Side-Chain Chemistry at a Mixed Charged and Nonpolar Site on the Peroxide Stress Protein YaaA

The chosen site on YaaA, a Pseudomonadota protein linked to the response to hydrogen peroxide, poses a mixed chemical problem. Small nonpolar patches lie among arginines and acidic residues, so a binder must cover the greasy surface while giving each nearby charge a suitable partner. The binder here is a minibinder of 92 residues. Every structure and every verdict on binding below is calculated, and none has been tested at the bench.

Target sequence: MKKRIALVSCVKSKRQHAVAAAEMYTSPLFAGMRRYAERHTDAWYILSAEFGLLRPDTVISPYERTLNTMLKHERAIWAERVKQQLNDVLSAEASVVVLAGKRYRESLIPFLESKQLSVEVPMHGLSFGRQLRWLKEH

Starting binder sequence: SLFGVLAREVAALKEAMRDYAREEVKRHGLDPREADRLLDRYQQNVSALLSAVRKHEGRDPRIPRSAFQTVQLRYSIFKDDLLMLARRKRSQ

Modelled complex:
């Protein structure tokens, strides 16, 4: 059976104490992406600038790191961690939905395609406001 | 108890992180103050996880299990951050 997996990027706005990763991020964008993943996929994971790939029930502390301010080689180290973590959870026949910004997805899409997995980026090219609208409508 | 086991794991991890940071400062000529800031941050992060487990002990077995996994992951991320620090110095 083909398993549909969502990858959801973290956001800057966070709670101020340790909680499950799914509860850590407090923006409307994240809430919409979480709702989409939970309604339309069999499993979902969070792309965290601090931790790499997180299960939604993993307890984490808040952090300030973001890919947007990383140097290119730092993003490469982050991407390698995520790829290794993905190898531990992806099946050979997975279908992947990427709900993540350019910095989070840019090296992951080629990796996923090299594993011959189906990949979609439903909000590709949409502005912030249009992403919120897309998530509301879907 | 799972809290007791986790507390011992956290203490051992804090020592391992300190030893590793000391060796990497020597190996790569890292700024000791930047390495100490990373060490302090990661030690605070694992202490926060331990505190969260204490607050939820006996209520939700997923929380202690998740915390064990996160503590183990923390050491790997700490090593990557020291590598990032070393490469940032070289790219200057």
């Amino acid at each position: 059976m083909k398993k549909r997996i969502a990858l959801v990027s973290c956001v800057k706005s966070k709670r101020q104490h340790a909680v499950a990763a799914a509860e850590m991020y407090t923006s409307p964008l994240f809430a919409g992406m979480r709702r989409y993943a939970e309604r339309h996929t069999d499993a979902w994971y969070i792309l965290s600038a601090e931790f790499g790939l997180l299960r939604p029930d993993t307890v984490i502390s808040p952090y300030e790191r973001t890919l947007n301010t990383m140097l290119k080689h730092e993003r490469a180290i982050w991407a390698e961690r995520v790829k290794q973590q993905l190898n531990d959870v992806l099946s050979a026949e997975a279908s992947v939905v990427v709900l993540a910004g350019k910095r989070y997805r840019e090296s992951l899409i080629p990796f996923l395609e090299s594993k011959q997995l189906s990949v979609e980026v439903p909000m590709h090219g949409l502005s912030f406001g249009r992403q919120l609208r897309w998530l509301k409508e879907h | 108890s799972l809290f007791g086991v986790l507390a011992r794991e956290v203490a051992a991890l804090k020592e391992a992180m300190r030893d590793y940071a000391r060796e990497e400062v020597k190996r790569h000529g890292l700024d000791p103050r930047e390495a100490d800031r990373l060490l302090d941050r990661y030690q605070q992060n694992v202490s926060a996880l331990l505190s969260a487990v204490r607050k939820h002990e006996g209520r939700d077995p997923r929380i202690p299990r998740s915390a064990f996994q996160t503590v183990q992951l923390r050491y790997s991320i700490f090593k990557d951050d020291l590598l990032m620090l070393a490469r940032r110095k070289r790219s200057q």

On the target, Phe51, Val59, Ile60 and Ile77 offer nonpolar surface, Arg55, Arg65 and Arg81 carry positive charge, and Glu50, Asp57 and Glu74 carry negative charge. The starting binder meets them with helices 2 and 3. Its Leu49 and Ile63 cover Val59, Leu73 and Ile77 lie against Phe51, and Leu83 and Met84 reach the target's Ile77. Arg74 pairs with Glu50, Asp80 with Arg81, Asp81 with Arg65, and Arg88 with Glu74. Ser66 and Thr70 hydrogen-bond to the backbone of Val59.

The first variant carries Arg74→Met, Ile77→Thr and Met84→Ala, all on helix 3. It is predicted to impair binding, and the starting design remains the best design so far. Arg74 had paired with Glu50, Ile77 had covered Phe51, and Met84 had touched Glu74 and the target's Ile77. The model settles on no reliable placement for the variant, so its new contacts cannot be read. A likely reason is that a charge pair and nonpolar bulk are given up together.

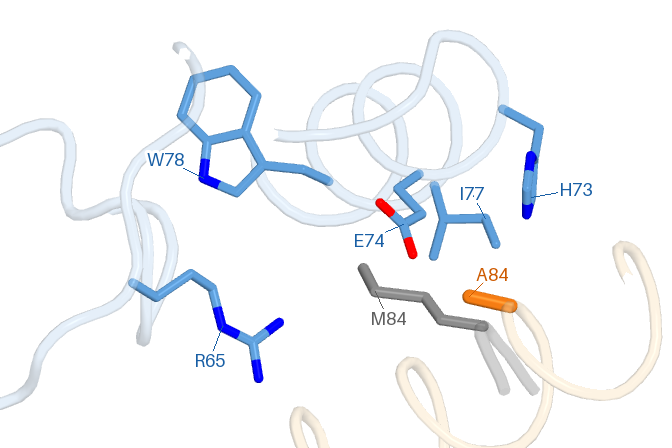
Close-up of Met84→Ala, with the old side chain in gray, the new one in orange and the target's Arg65, His73, Glu74, Ile77 and Trp78 in blue. The close-ups each come from a single predicted structure, whose polar contacts are dashed; the discussion ignores those that don't recur across predictions.

The second variant combines Asn45→Gln on helix 2 with Ser66→Ala, Leu73→Lys and Ile77→Lys on helix 3. The modelled interface deteriorates, and the starting design is kept. Ser66 had hydrogen-bonded to the backbone of Val59, while Leu73 and Ile77 had both covered Phe51; Asn45 had only grazed Glu50. No trustworthy pose replaces these contacts. Two charged lysines probably suit the nonpolar face of Phe51 poorly.

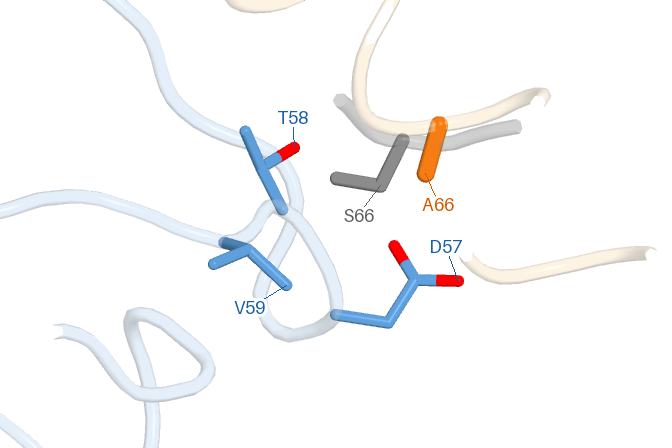
Close-up of Ser66→Ala, the variant laid onto the earlier design's pose, with the target's Asp57, Thr58 and Val59.

The third variant pairs Ile77→Ser with Arg87→Glu. It, too, is predicted to impair binding, so the starting design stays in place. Ile77 had rested on Phe51, and Arg87 had lain along His73 and the target's Ile77. The prediction gives no dependable position for either new residue. Serine's smaller, polar side chain may cover Phe51 less well, although the effect of Glu87 cannot be separated from it.

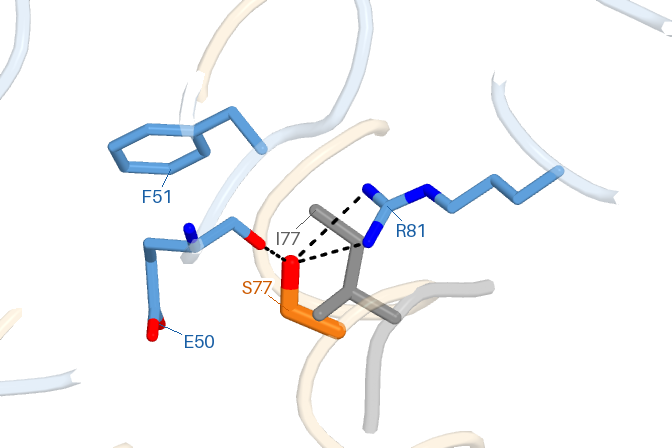
Close-up of Ile77→Ser, with the target's Glu50, Phe51 and Arg81.

Next come Leu49→Phe on helix 2 and Arg87→Lys and Arg88→Asn on helix 3. This variant is predicted to bind less well than the starting design, which is retained. Leu49 had covered Val59, Arg87 had lain against His73 and Ile77, and Arg88 had paired with Glu74. The new arrangement is too uncertain to interpret, but neutral Asn88 cannot replace the charge pairing with Glu74, which may contribute to the loss.

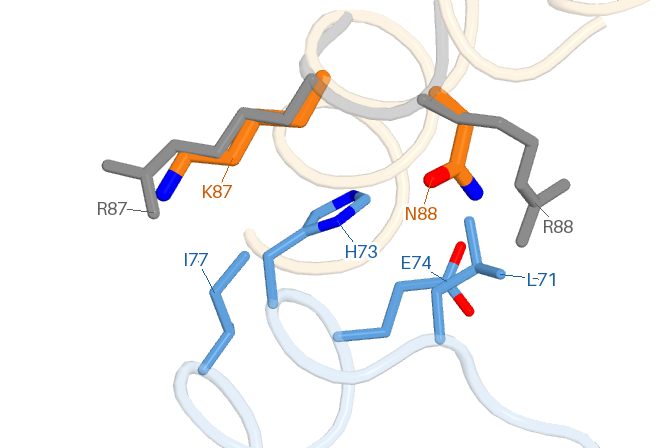
Close-up of Arg88→Asn and Arg87→Lys, the variant laid onto the earlier design's pose, with the target's Leu71, His73, Glu74 and Ile77.

The fifth variant has Leu83→Asp, Met84→Leu and Arg88→Ile. The modelled interface again deteriorates, and the starting design carries on. Leu83 and Met84 had both touched the target's Ile77, and Arg88 had paired with Glu74. Here also the computed placement is unreliable. Asp83 plausibly does harm by setting a charge where leucine had met a nonpolar side chain.

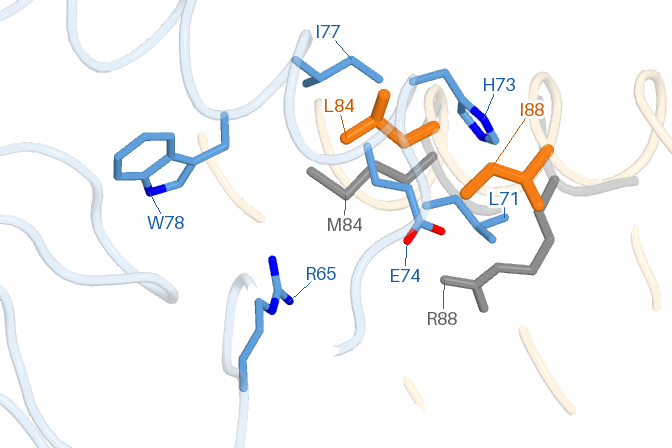
Close-up of Met84→Leu and Arg88→Ile, the variant laid onto the earlier design's pose, with the target's Arg65, Leu71, His73, Glu74, Ile77 and Trp78.

The sixth variant joins Tyr42→His on helix 2 to Ile77→Thr and Arg88→Ala on helix 3. The modelled interface improves greatly, and this variant becomes the best design so far. Thr77 now hydrogen-bonds through its side chain to the backbone of Glu50, and also to Arg81. His42 loses the tyrosine's hydrogen bond to Arg65, and Ala88 gives up the pairing with Glu74. Elsewhere, Gln69 gains a hydrogen bond to Thr58, and Thr70 reaches Phe51 and Ile60. The polar fit of Thr77 may account for part of the gain, but the three mutations are not separated.

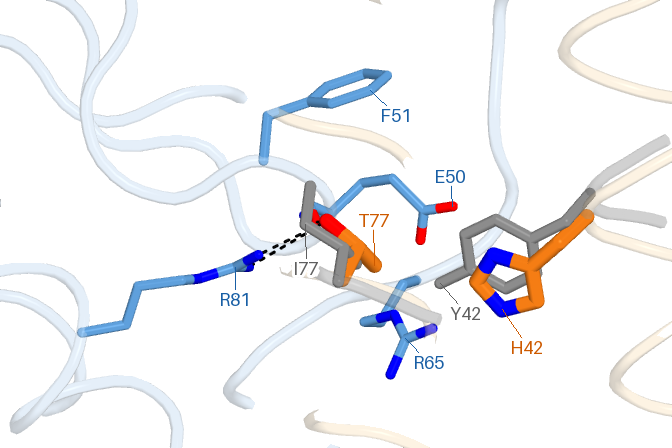
Close-up of Ile77→Thr and Tyr42→His, with the target's Glu50, Phe51, Arg65 and Arg81.

From this design, the next variant makes Asn45→Val, Thr77→Val and Leu83→Val. It is predicted to impair binding severely, and the best design so far is unchanged. Val77 touches Glu50 and Phe51 but makes neither of threonine's hydrogen bonds, as expected of a side chain with no hydroxyl. Val83 loses the target's Ile77, while Val45 still only skims Ser61 and Pro62. The binder also shifts: Leu49 and Ile63 leave Val59, and Ser66 loses its hydrogen bond there.

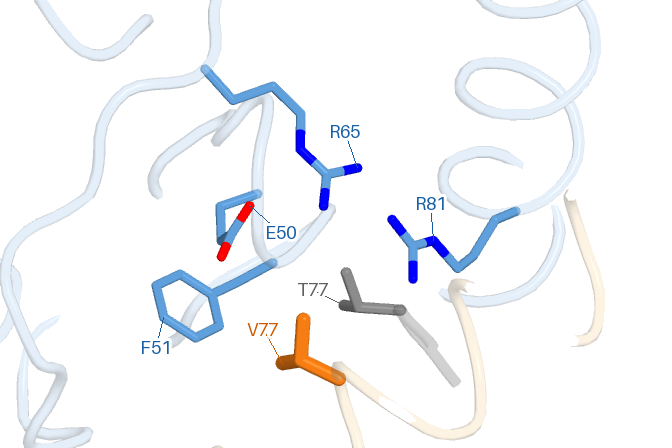
Close-up of Thr77→Val, with the target's Glu50, Phe51, Arg65 and Arg81.

The eighth variant carries Thr70→Phe and Met84→His. The modelled interface deteriorates sharply, and the previous best is kept. Thr70 had hydrogen-bonded to the backbone of Val59 and touched Phe51 and Ile60. Phe70 instead lies against Ala20, Ala22, Pro56 and Asp57 in a different pose, and His84 merely brushes Asp88 of the target. The large aromatic ring may be too big for threonine's place.

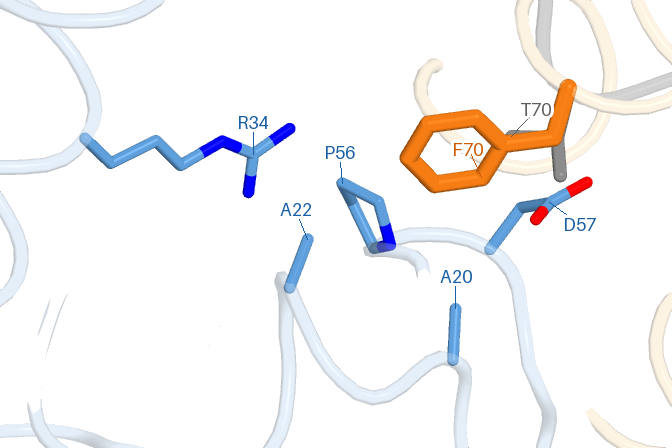
Close-up of Thr70→Phe, the old binder laid onto the new pose, with the target's Ala20, Ala22, Arg34, Pro56 and Asp57.

Another variant introduces Asn45→His, Ile63→Met and Thr77→His. Binding is predicted to be far poorer, leaving the best design so far as it was. Ile63 had covered Val59, and Thr77 had held the backbone of Glu50 and Arg81; Asn45 had made only slight contact. With no credible new pose, the contacts do not show which mutation matters, though histidine's greater size may not fit where threonine sat.

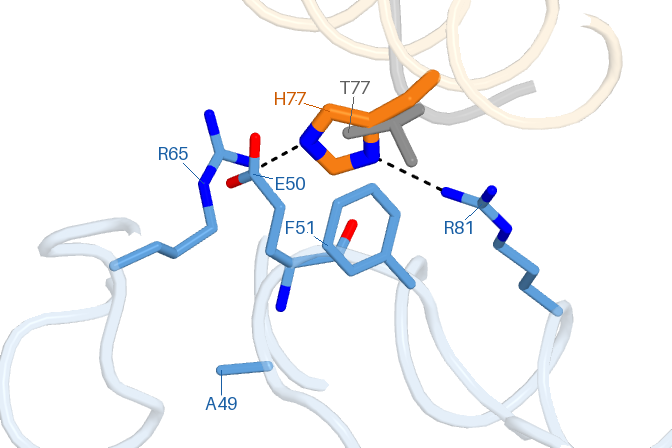
Close-up of Thr77→His, with the target's Ala49, Glu50, Phe51, Arg65 and Arg81.

The tenth variant has Leu49→Ile, Leu83→Pro and Met84→Leu. It is predicted to impair binding by a wide margin, and the best design so far does not change. Leu49 had covered Val59, while Leu83 and Met84 had met the target's Ile77. The model offers no secure placement. Proline commonly disrupts helices, so Pro83 is a plausible source of trouble within helix 3.

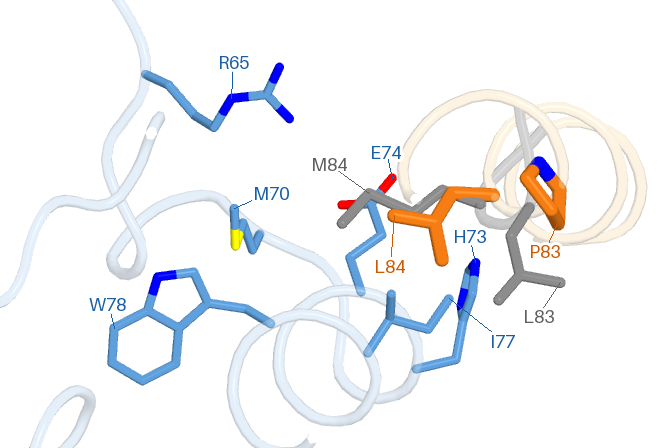
Close-up of Met84→Leu and Leu83→Pro, the variant laid onto the earlier design's pose, with the target's Arg65, Met70, His73, Glu74, Ile77 and Trp78.

Four mutations follow together: Ile63→Tyr, Ser66→Ala, Asp80→Glu and Ala88→Val. The modelled interface deteriorates, and the best design so far holds. The pose changes, with Tyr63 moving from Val59 to His17 and Ala66 lying on Ala18. Without a hydroxyl, Ala66 cannot restore serine's hydrogen bond to the backbone of Val59, a probable cost. Glu80 touches Arg81 without the salt bridge that Asp80 made, and Val88 gains contact with Ala76 and Ile77 of the target.

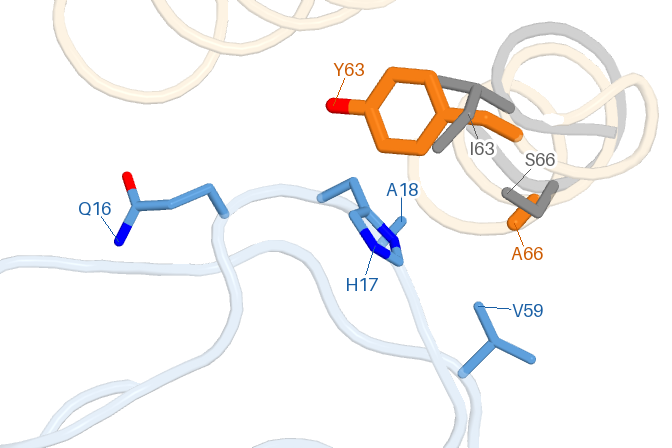
Close-up of Ser66→Ala and Ile63→Tyr, the old binder laid onto the new pose, with the target's Gln16, His17, Ala18 and Val59.

The next variant contains Glu9→Arg on helix 1 and Gln69→Glu on helix 3. It is predicted to improve binding and becomes the best design so far. Glu69 keeps the hydrogen bond to Thr58 and adds a salt bridge with Arg55, so its negative charge offers a reasonable explanation. Residue 9 touches no part of the target before or after, and the contacts say nothing about its share.

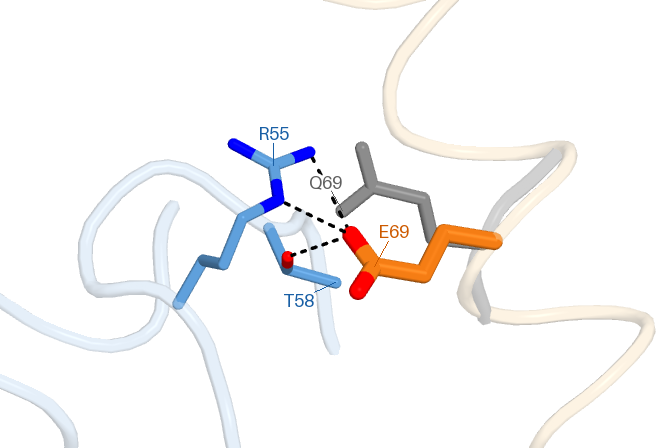
Close-up of Gln69→Glu, with the target's Arg55 and Thr58.

Ala52→Arg on helix 2 is then combined with Leu73→Trp and Arg74→Leu on helix 3. The modelled interface deteriorates badly, and the best design so far is retained. Ala52 had grazed Ala18, Leu73 had covered Phe51, and Arg74 had paired with Glu50. The variant's position is not predicted with confidence. Arginine and tryptophan are both much bulkier than the residues they replace, which may disturb the fit.

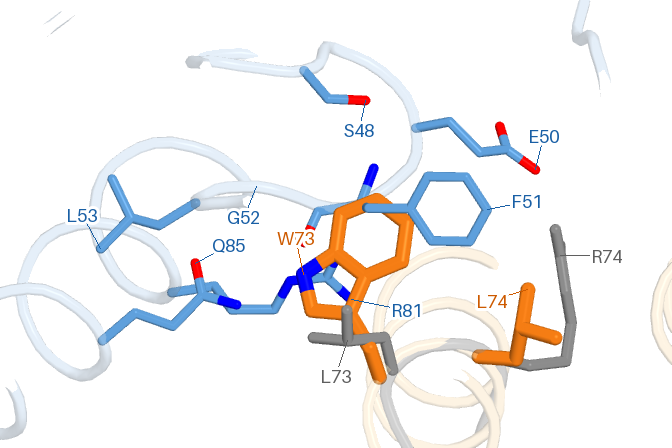
Close-up of Leu73→Trp and Arg74→Leu, the variant laid onto the earlier design's pose, with the target's Ser48, Glu50, Phe51, Gly52, Leu53, Arg81 and Gln85.

The following variant brings in Asn45→Lys, Arg74→Met and Arg87→Ile. The modelled interface improves, making this the best design so far. Met74 still covers Phe51 but gives up the salt bridge with Glu50, which Lys45 now forms from helix 2. This transfer of positive charge may explain why the arginine can be spared. Lys45 also sits near the like-charged Arg65. Ile87 keeps His73 but loses Ile77, and the backbone of Leu73 gains a hydrogen bond to Arg81.

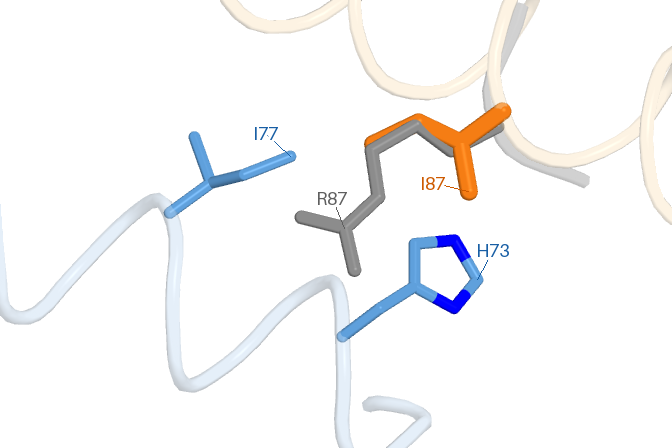
Close-up of Arg87→Ile, with the target's His73 and Ile77.

Three positions then revert to earlier residues: Glu69→Gln, Thr77→Ile and Ile87→Arg. The variant is predicted to impair binding strongly, and the best design so far remains. Gln69 hydrogen-bonds to Arg55 but loses the salt bridge and Thr58. Ile77 covers Phe51 without threonine's hydrogen bonds, and Arg87 only lightly meets His73 and the target's Ile77. The loss of charge and polar pairing is a sensible explanation, though no single reversion is isolated.

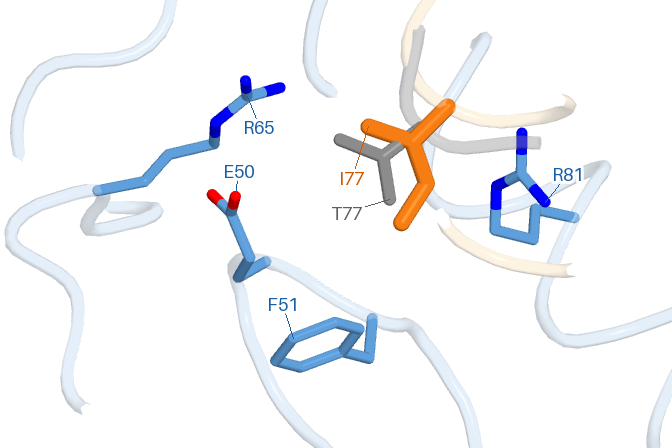
Close-up of Thr77→Ile, with the target's Glu50, Phe51, Arg65 and Arg81.

The variant after that holds Ser66→Glu, Glu69→Met, Met74→Arg and Ile87→Met. The modelled interface deteriorates, and the best design so far is kept. Glu66 pairs with Arg55 but crowds the like-charged Asp57, a possible penalty. Met69 keeps only nonpolar contact with Thr58. Arg74 recovers the salt bridge with Glu50 as Lys45 loses it, and Met87 touches both His73 and Ile77.

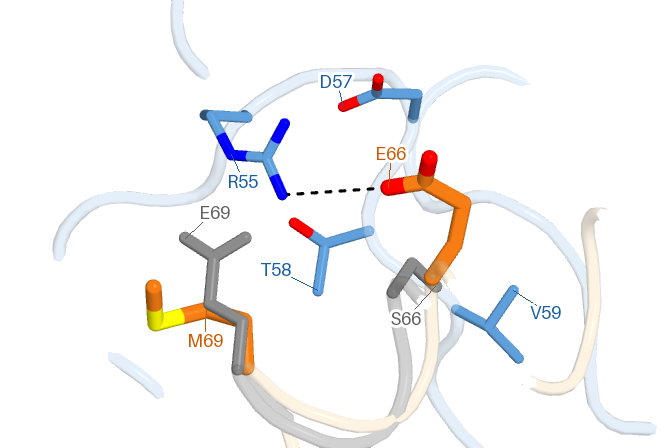
Close-up of Ser66→Glu and Glu69→Met, with the target's Arg55, Asp57, Thr58 and Val59.

Leu73→Ile and Asp81→Ala make up the next variant. It is predicted to bind much less well, so the best design so far persists. Ile73 still covers Phe51, but its backbone no longer hydrogen-bonds to Arg81. Ala81 has no charge to pair with Arg65, a likely contributor to the loss. Thr77 also loses its hydrogen bonds to Glu50 and Arg81.

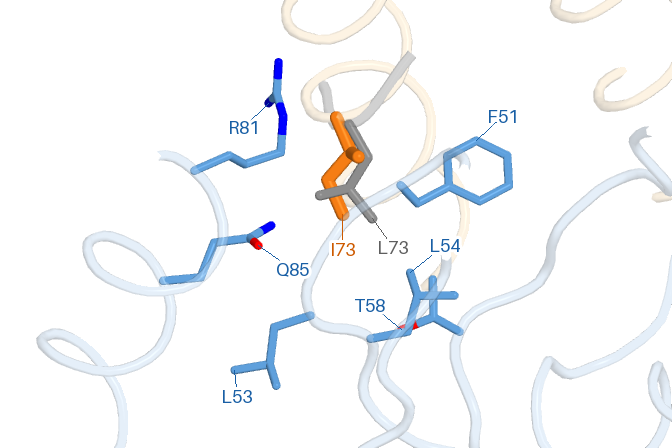
Close-up of Leu73→Ile, with the target's Phe51, Leu53, Leu54, Thr58, Arg81 and Gln85.

A further variant carries Leu49→Phe, Pro64→Leu, Ser76→Gln and Met84→Ala. The modelled interface improves, and this becomes the best design so far. Phe49 covers Val59 and Ile60, where Leu49 had barely met Ser61; its larger nonpolar surface may help. Gln76 lies more fully against Arg81. Ala84 gives up methionine's contacts with Glu74 and Ile77, while its backbone hydrogen-bonds to His73. Residue 64 makes no steady contact in either design, and the four effects cannot be divided.

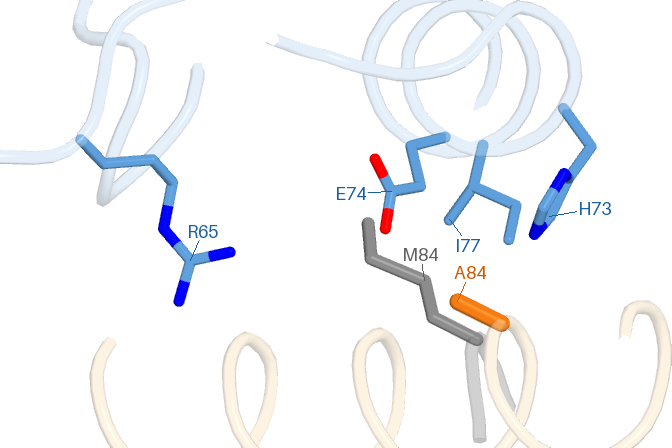
Close-up of Met84→Ala, with the target's Arg65, His73, Glu74 and Ile77.

This last variant is the overall best, and its predicted binding is far better than that of the starting design.

Final binder sequence: SLFGVLARRVAALKEAMRDYAREEVKRHGLDPREADRLLDRHQQKVSAFLSAVRKHEGRDPRILRSAFETVQLMYQTFKDDLLALAIAKRSQ

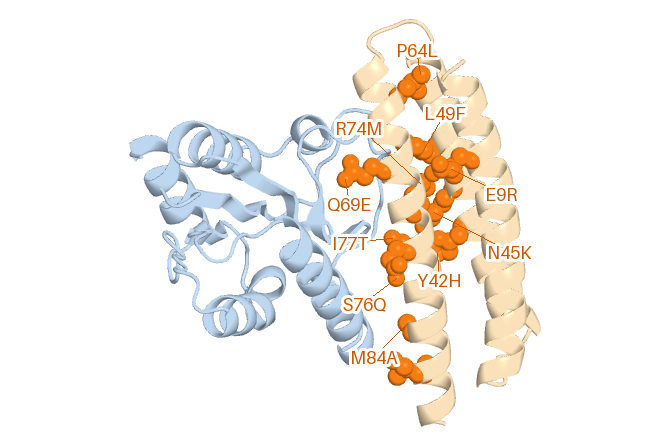
The whole final complex, with the target in pale blue, the binder in pale orange and the side chains that differ from the start shown as orange spheres.

Taken together, the predictions favor a binder that matches each part of this target separately. Around Val59 and Ile60 they favor nonpolar side chains at binder positions 49 and 63, with phenylalanine at 49 in the final design. That phenylalanine also appears in a losing combination, so it is not a remedy by itself. Leu73 and Met74 cover Phe51, and Leu83 covers the target's Ile77; every replacement tried at 73 or 83 belongs to a variant predicted to be worse.

The charges call for opposite partners: Glu69 for Arg55, Asp81 for Arg65, Asp80 for Arg81 and Lys45 for Glu50. Replacing Glu69 with glutamine or methionine accompanies a predicted loss each time, though always beside other mutations. Ser66 and Thr70 are best kept small and polar, since both hydrogen-bond to the backbone of Val59. Thr77 suits the polar edge formed by Glu50 and Arg81, whereas valine, histidine and isoleucine in its place all accompany large predicted losses.

What the predictions advise against is lysine facing Phe51, an acid in place of Leu83, proline within helix 3, and bulky residues where Thr70 or Ala52 sits. Context matters as much as identity. Met74, Thr77 and Ala84 fail together in the first variant, yet all three are present in the final design, where Lys45 supplies the pairing with Glu50 and other contacts have changed. A mutation at this site is therefore best judged with its neighbors, and its value remains provisional until it is tested alone.